Side-chain changes in a minibinder against a DUF3013 family protein

The target was a DUF3013 family protein from Lactobacillus selangorensis, or possibly one domain of it. The site in question spanned helices, strands and loops, mixing aromatic and aliphatic side chains with many acidic ones.

Target sequence: MAIKMKETILDALDRGMDDLTFGGELAVNWDKEARVFELDFTLEAENAHQIEVEDQGGHLNDGGKLTYEDSVLFYDETHLNGEDYADNYLTVIPFQGRKGIKKYVLDGFFKYFEDVLADGESDLMDFLDVDETDDTFLMHWDEKKFQAVLEHEPQSNERYLYPSY

Starting sequence of the 68-residue binder: MMKVRVKGYEIEVKNPIPIKRSDDEDGEIRYLVTIKIRKGGLAIPRIEVEVRNSEELKKVVEEIAKLL

This is the structural model for those sequences.
Amino acid sequence: MAIKMKETILDALDRGMDDLTFGGELAVNWDKEARVFELDFTLEAENAHQIEVEDQGGHLNDGGKLTYEDSVLFYDETHLNGEDYADNYLTVIPFQGRKGIKKYVLDGFFKYFEDVLADGESDLMDFLDVDETDDTFLMHWDEKKFQAVLEHEPQSNERYLYPSY
Amino acid sequence: MMKVRVKGYEIEVKNPIPIKRSDDEDGEIRYLVTIKIRKGGLAIPRIEVEVRNSEELKKVVEEIAKLL
């Protein structure tokens, strides 16, 4: 008979990343002092215009794939105010100290995040196809859509706990 | 991509996206670059710049480092 440990925020982040239908890179970093998790993701797109991009060391890039990286911050709201950092991330998502985060919030995050990643890949490819532009490329997080996804999750008081270290 | 550590900060250059601006009559290719700066595991204000080449990018990073 095996005694199972309760699942942590880190366990759920790892599983959510593994379960995404996303071909780019995903990584999570846990900063124990700040009590945050940073989920980093990388979109890839073909360099359709064969535009040279300098790589490390100043050499010209042959063209191939371009990358776009952004991140999501999960923060302990009992320790810091994540809204102070919101402009630096795709979105910021609070959790509640050692109690962690409600399961439906993190589970719903990954459902909506999968759509955001898919839309982002399409939008990046479209942006790279234009000959000239006065715009910039940005990933978008629509809070209303996120909340709509959360409303369709099974509403439970179960939580992924903050990890012990 | 360029990563620099200075005065407890980590400066990282990300997302070089090639573009042509409509108001640039020469049609010169520029790169939209994001400069991420971290301290203590948290990102502080990201900086977006347009540069023409790696020399311009390096100068921008050096100027940012002076301000830290």
């Amino acid at each position: 008979m095996a005694i199972k440990m309760k699942e942590t925020i880190l366990d759920a982040l790892d599983r959510g990343m593994d379960d995404l239908t996303f071909g780019g890179e995903l990584a999570v970093n846990w900063d124990k002092e700040a009590r945050v998790f940073e989920l980093d993701f990388t979109l890839e797109a073909e360099n359709a215009h064969q535009i040279e991009v300098e790589d490390q060391g100043g050499h010209l890039n042959d063209g191939g794939k371009l990358t776009y990286e952004d991140s999501v911050l999960f923060y302990d709201e009992t320790h810091l105010n994540g809204e102070d950092y919101a402009d630096n991330y795709l979105t910021v998502i609070p959790f509640q100290g050692r109690k962690g985060i409600k399961k439906y919030v993190l589970d719903g995050f990954f459902k909506y995040f999968e759509d955001v990643l898919a839309d982002g890949e399409s939008d990046l490819m479209d942006f790279l196809d234009v000959d000239e532009t006065d715009d910039t490329f940005l990933m978008h997080w629509d809070e209303k859509k996120f909340q709509a996804v959360l409303e369709h999750e099974p509403q439970s008081n179960e939580r992924y706990l903050y990890p012990s270290y | 991509m360029m990563k620099v550590r200075v005065k407890g900060y980590e400066i990282e250059v990300k997302n070089p996206i090639p573009i042509k601006r409509s108001d640039d009559e020469d049609g010169e290719i520029r790169y939209l670059v994001t400069i991420k700066i971290r301290k203590g595991g948290l990102a502080i204000p990201r900086i977006e710049v347009e540069v023409r080449n790696s020399e311009e990018l390096k100068k921008v990073v050096e100027e940012i480092a002076k301000l830290l």

Every structure and effect described here came from computational prediction, and none was measured. Each design was made from, and compared with, the best one so far, called the parent. The starting binder had no reliably predicted position on the target.

The first design combined Ile17Val in the binder's second strand with Leu42Phe in its fourth, and it ranked lower. One mutation trimmed a hydrophobic side chain and the other enlarged one. Neither parent nor variant was placed with confidence, so contacts could not explain the difference.

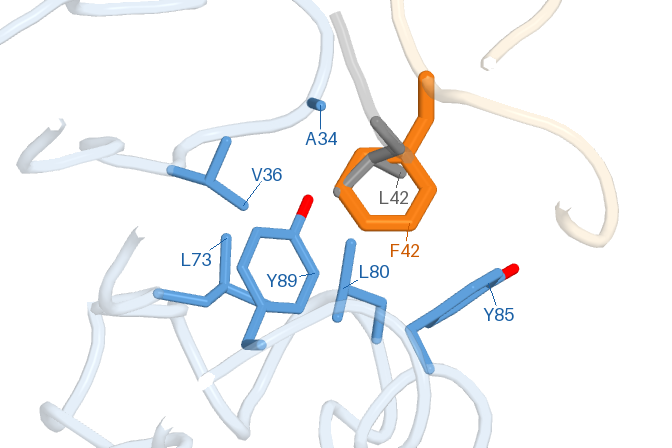
Leu42Phe near target Val36, Leu73 and Tyr85, with the old side chain gray, the new one orange and the target's residues blue. In every panel, a dashed line is a polar contact in that particular model; the description keeps to bonds found in a majority of the models.

Ala43Val, in the fourth strand, gave a far better predicted binder. A defined pose emerged, in which Val43 lay against target Asn88 and Tyr89 and formed backbone hydrogen bonds with them. Valine favors an extended backbone and offers more nonpolar surface than alanine, so it may have both steadied the strand and improved its fit. This design became the parent.

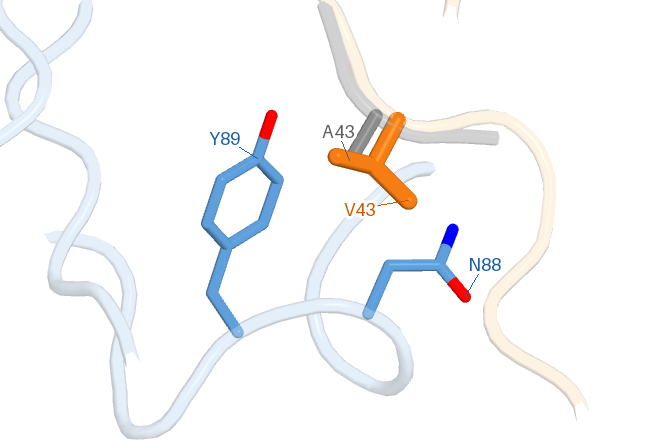
Ala43Val with target Asn88 and Tyr89.

With Lys14Val and Pro16Glu in the second strand, the modelled interaction grew stronger. Lys14 had formed a salt bridge with target Glu69, which Val14 only grazed, but binder Lys36 now paired with that glutamate instead. Glu16 rested on target Leu60 as the proline had, and binder Leu32 gained contact with target Phe127. Both substitutions may have suited the strand better, though their effects could not be separated. Both were carried forward.

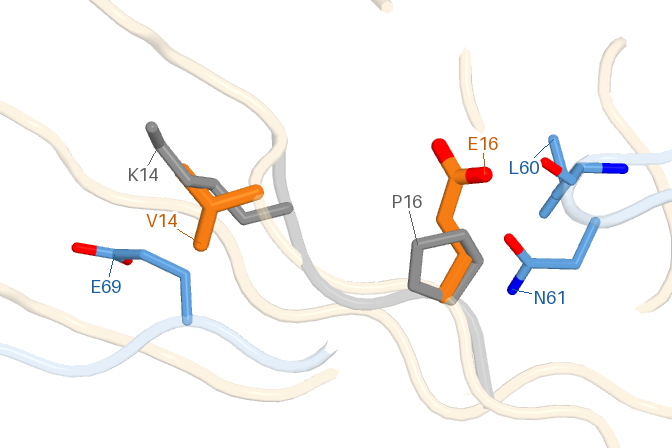
Pro16Glu and Lys14Val with target Leu60, Asn61 and Glu69.

The design carrying Asn15Leu, Pro18Phe, Arg21Glu and Pro45Gln ranked far lower. The binder shifted, Phe18 met target Phe127 instead of Ile51 and Leu66, and binder Ile17 lost its aromatic partners, target Tyr68, Phe127 and Phe137. Leu15 gave up the asparagine's hydrogen bond to the backbone of target Glu69. In the binder's loop, Glu21 brought a negative charge close to target Asp131, a probable further cost.

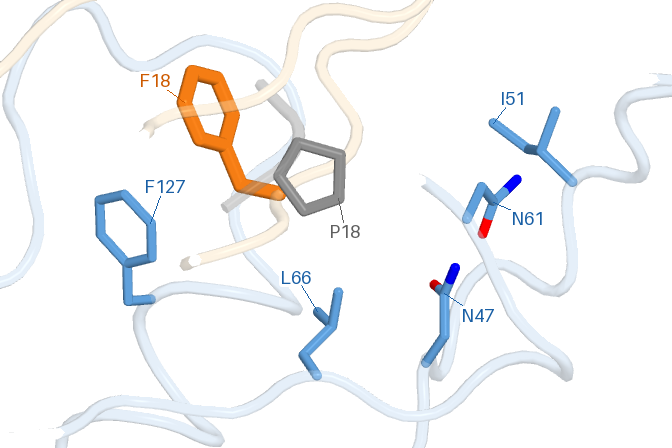
Pro18Phe with target Ile51, Leu66 and Phe127.

Pro18Lys, Ser22Lys, Gly41Arg and Val49Phe together made a much poorer predicted binder, with no dependable pose. In the parent, Pro18 sat against target Ile51 and Leu66, a nonpolar patch unlikely to welcome lysine, and Ser22 hydrogen-bonded to target Asp134. Whichever mutation was responsible, adding positive charge did not ensure a fit to this acidic surface.

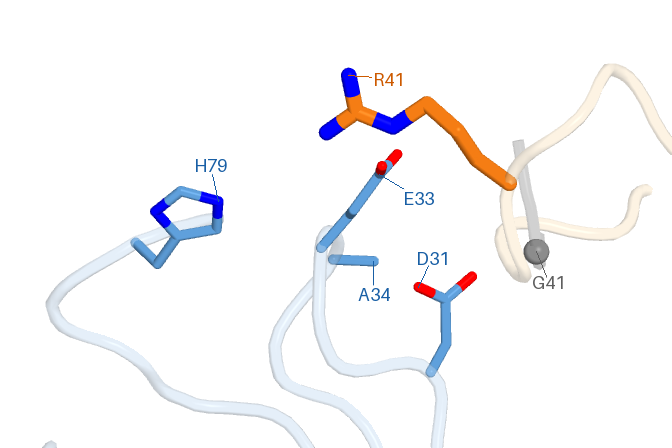
Gly41Arg near target Asp31, Glu33 and Ala34.

The modelled interaction became far weaker with Ile17Val and Arg46Pro, and the binder's placement became uncertain. Ile17 had packed against three-dimensional aromatic surface formed by target Tyr68, Phe127 and Phe137. Arg46, in the fourth strand, had made a salt bridge with target Asp70, a hydrogen bond to the backbone of Glu69 and a backbone hydrogen bond with Asn88. Proline has neither a charge nor a backbone NH, making it a plausible culprit, although the shorter Val17 may have contributed.

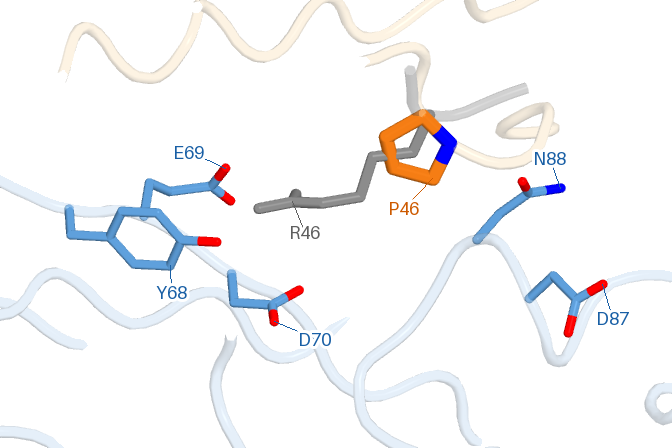
Arg46Pro, laid onto the parent's pose, with target Glu69, Asp70 and Asn88.

Ser54Gly, in the binder's helix, left the ranking essentially unchanged. The serine had only brushed target Gly58 and Leu60, and glycine made no lasting contact, suggesting that this side chain contributed little. The parent was retained.

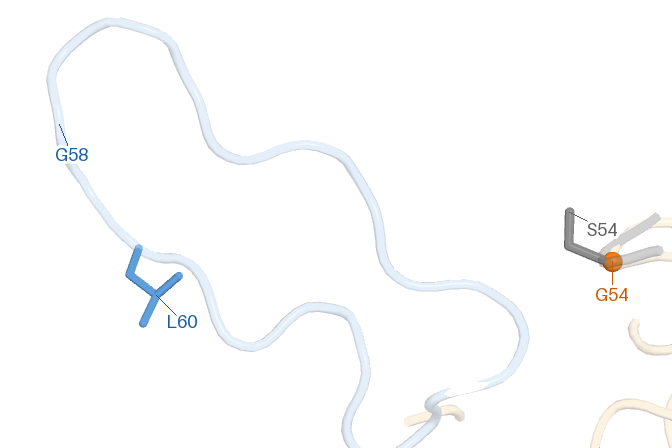
Ser54Gly with target Gly58 and Leu60.

Lys20Phe, Arg38Lys, Ile44Leu and Glu48Tyr sent the design far down the ranking. Lys20 had lain against target Glu132 and joined its backbone to that of Thr133, whereas Phe20 lay against target His49 and Ile51. Leu44 lost the isoleucine's packing on target Tyr85, and Tyr48 lost the glutamate's hydrogen bond to target Thr136. Lys38 preserved the salt bridge with target Glu38, so the damage more likely arose elsewhere.

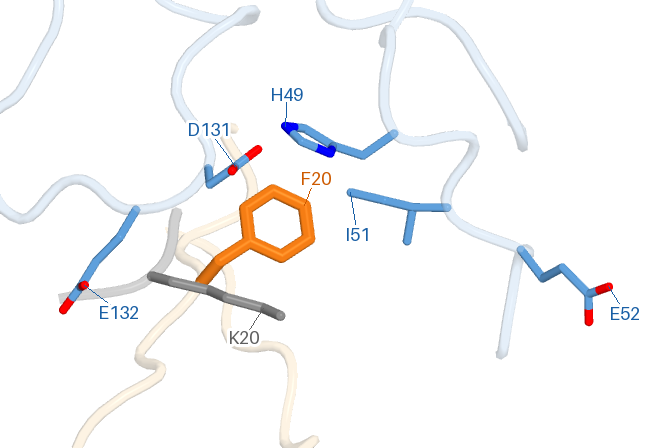
Lys20Phe with target His49, Ile51 and Glu132.

A much poorer predicted binder resulted from Glu16Leu, Pro18Leu, Tyr31Arg and Arg46Ile. It adopted a different pose, with Leu16 on target Tyr68, Leu18 among target Leu66, Tyr68, Phe127 and Phe137, and Arg31 hydrogen-bonded to target Thr67. Ile46 kept none of the arginine's interactions. The new hydrophobic packing apparently could not make up for the arrangement that was lost.

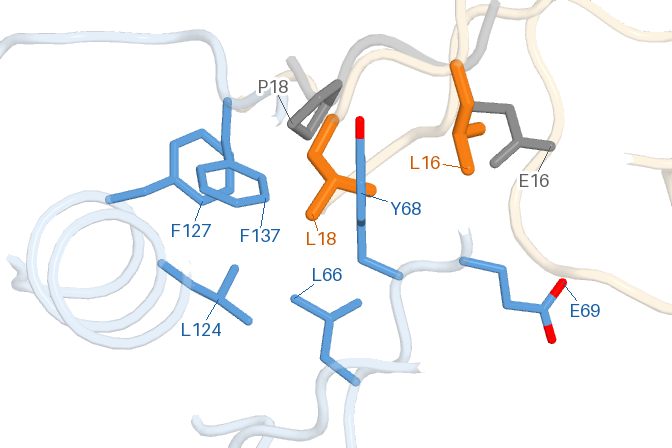
Pro18Leu and Glu16Leu, with the parent laid onto the new pose, near target Leu66, Tyr68, Phe127 and Phe137.

Pairing Ile17Phe with Ile44Ala greatly weakened the modelled interaction. Phe17 still touched target Tyr68, but exchanged Phe127 and Phe137 for neighbors including Leu124 and Leu128. Ala44 no longer reached target Tyr85, and binder Arg46 lost its hold on target Asn88. More bulk in one strand and less in another may have unsettled the way they lay on the target together.

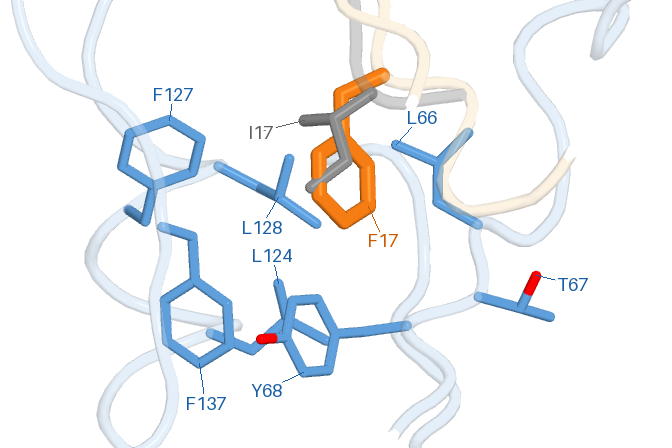
Ile17Phe with target Leu66, Tyr68, Leu124, Phe127 and Leu128.

The combination of Asn15His, Leu32Ile, Arg46Tyr and Ser54His ranked far lower and could not be placed reliably. In the parent, both Asn15 and Arg46 hydrogen-bonded to the backbone of target Glu69. Histidine and tyrosine can donate hydrogen bonds too, but their rings impose different geometries, and tyrosine cannot form a salt bridge with target Asp70. These differences may explain the decline.

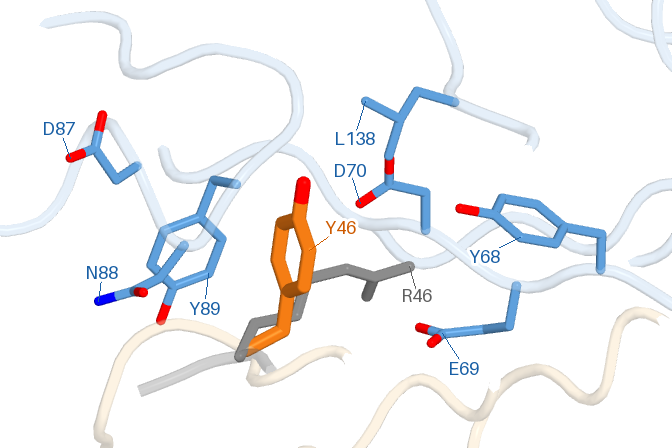
Arg46Tyr, laid onto the parent's pose, with target Glu69, Asp70 and Asn88.

Ile19Arg, Arg38Gln, Pro45Asn and Arg46His also yielded a far poorer predicted binder without a settled pose. Ile19 had packed against target Phe127 and Thr133, and its replacement was charged. Meanwhile, the arginines that had paired with target Glu38 and Asp70 gave way to shorter, largely neutral residues. Charge had probably been removed where it helped and added where it did not.

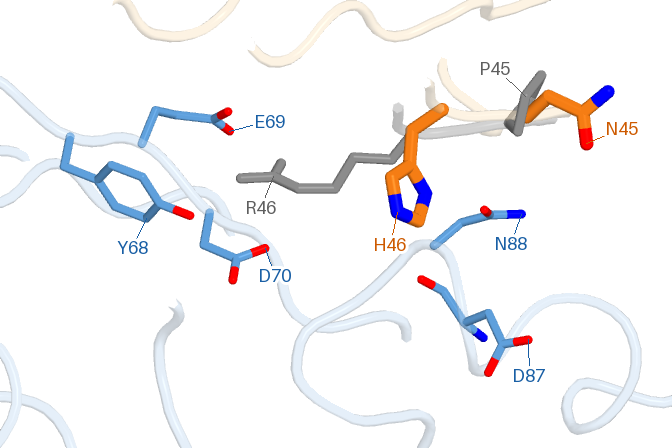
Arg46His and Pro45Asn, laid onto the parent's pose, with target Glu69, Asp70 and Asn88.

With Asn15Tyr, Glu16Leu, Lys20Arg and Ser54Phe, the ranking fell steeply and the pose was again uncertain. Asn15 had fitted against target Tyr68 and Glu69, where a large ring might not reproduce its hydrogen bond. Arg20 conserved the charge beside target Glu132, but with so many simultaneous changes even that substitution could not be presumed harmless.

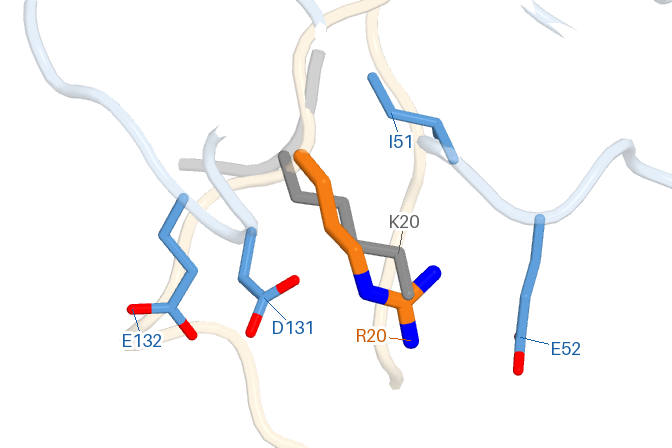
Lys20Arg, laid onto the parent's pose, with target Asp131 and Glu132.

The modelled interaction was much weaker after Arg21Lys, Ile29Ser, Tyr31Arg and Leu67Glu. Arg21 had hydrogen-bonded to the backbone of target Thr133 and Asp135, while Lys21 found no steady partner. The neighboring binder residues Ile19 and Lys20 also let go of Thr133. Ser29 lost the isoleucine's contact with target Ile51, and Arg31 lost the tyrosine's with target Leu60. Position 67, in the helix, made no steady target contact, so any effect there was probably indirect.

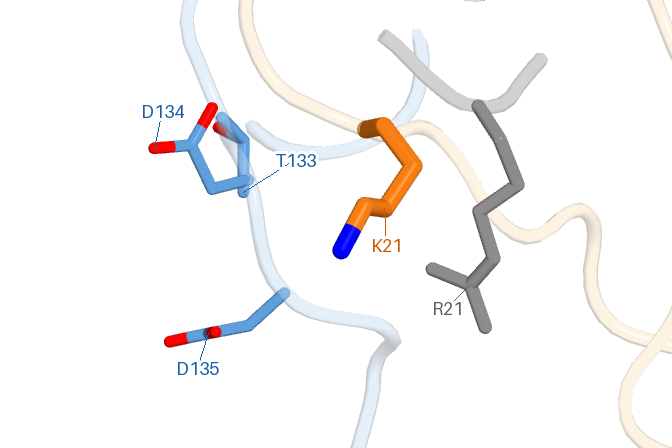
Arg21Lys with target Thr133, Asp134 and Asp135.

Ser22Glu, Tyr31Arg, Leu32Val and Pro45Ile produced a better predicted binder. Arg31, in the third strand, traded packing on target Leu60 for a salt bridge with target Asp55. Glu22 gave up the serine's hydrogen bonds to target Asp134, Val32 kept only its contact with target Thr136, and Ile45, like the proline, scarcely met target Asn88. Elsewhere, binder Pro18 reached target Leu128, Glu48 reached target Leu138, and Ile44 gained a backbone hydrogen bond with Asn88.

Replacing proline may have regularized the fourth strand, and the new salt bridge may have helped, but no mutation was tested alone. Tyr31Arg had already appeared in much poorer designs without that bridge, so its value probably depended on its surroundings. This design became the parent.

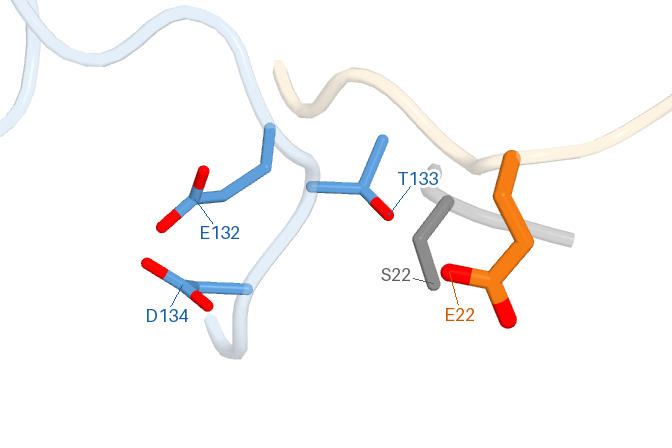
Ser22Glu with target Glu132, Thr133 and Asp134.

Val14Phe with Arg21Gly ranked lower. Phe14 lay against target Glu69 as valine had, but that glutamate lost its salt bridge with binder Lys36 and its backbone's hydrogen bond from binder Arg46. The larger ring may have disturbed these interactions. Arg21 had only grazed the target in this parent, although glycine could have loosened the binder's loop.

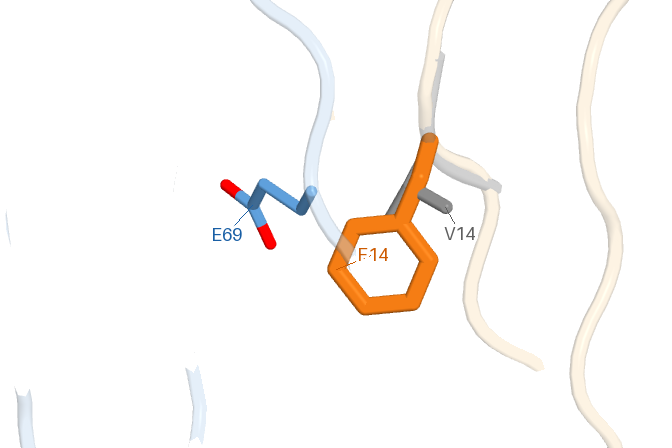
Val14Phe with target Glu69.

Glu16Val, Arg21Leu, Lys36Asn and Ile45Ser weakened the modelled interaction. Val16 touched target Leu60 where Glu16 had touched His59, Leu21 settled against target Asp134, and Ser45 remained marginal. The short, neutral Asn36 could not keep the salt bridge with target Glu69, and binder Arg46 again lost its hydrogen bond to that residue's backbone. As in the preceding design, losses around Glu69 offered a plausible explanation.

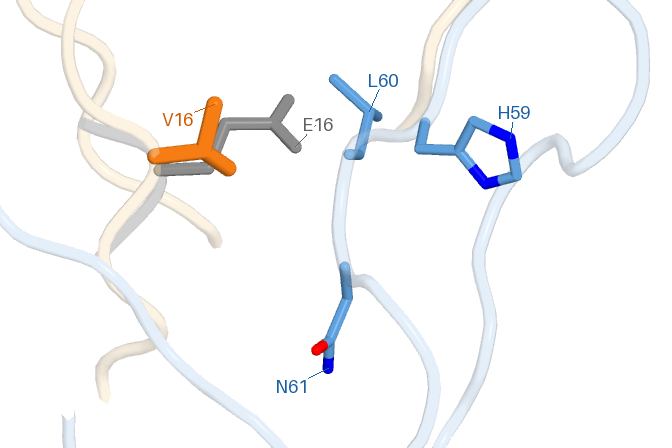
Glu16Val with target His59, Leu60 and Asn61.

The best design overall carried Ala43Val, Lys14Val, Pro16Glu, Ser22Glu, Tyr31Arg, Leu32Val and Pro45Ile. It ranked far higher than the start, and its interface was predicted with confidence.

Final sequence: MMKVRVKGYEIEVVNEIPIKREDDEDGEIRRVVTIKIRKGGLVIIRIEVEVRNSEELKKVVEEIAKLL

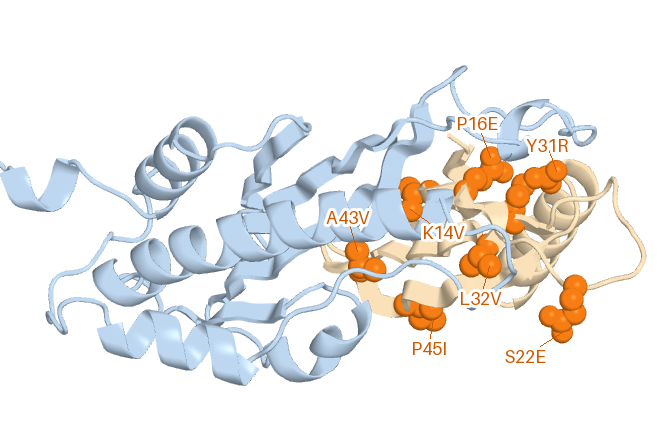
The final complex, with the target pale blue, the binder pale orange and the side chains that differ from the start shown as orange spheres.

The predictions favored a binder that held this target mainly through its second and fourth strands. In the fourth, they favored valine at position 43 against target Asn88 and Tyr89, the only improvement traced to a single mutation. Around it, Leu42 packed on target Val36, Leu73 and Tyr85, and Ile44 made a backbone hydrogen bond with Asn88. In the second, they favored a compact hydrogen-bonding asparagine at 15 and moderately sized nonpolar residues, Ile17 and Pro18, against the patch formed by target Ile51, Leu66, Tyr68, Phe127 and Leu128.

Positive charge was favored where it met a particular target carboxylate: binder Arg46 with Asp70, Lys36 with Glu69, Arg38 with Glu38 and Arg31 with Asp55. The predictions argued against replacing Arg46 or Asn15, putting bulky rings at positions 14, 17, 18 or 20, placing charges on the nonpolar patch, and breaking the contacts around target Glu69. These cautions came from designs with several mutations, so they were less certain than the preference for Val43.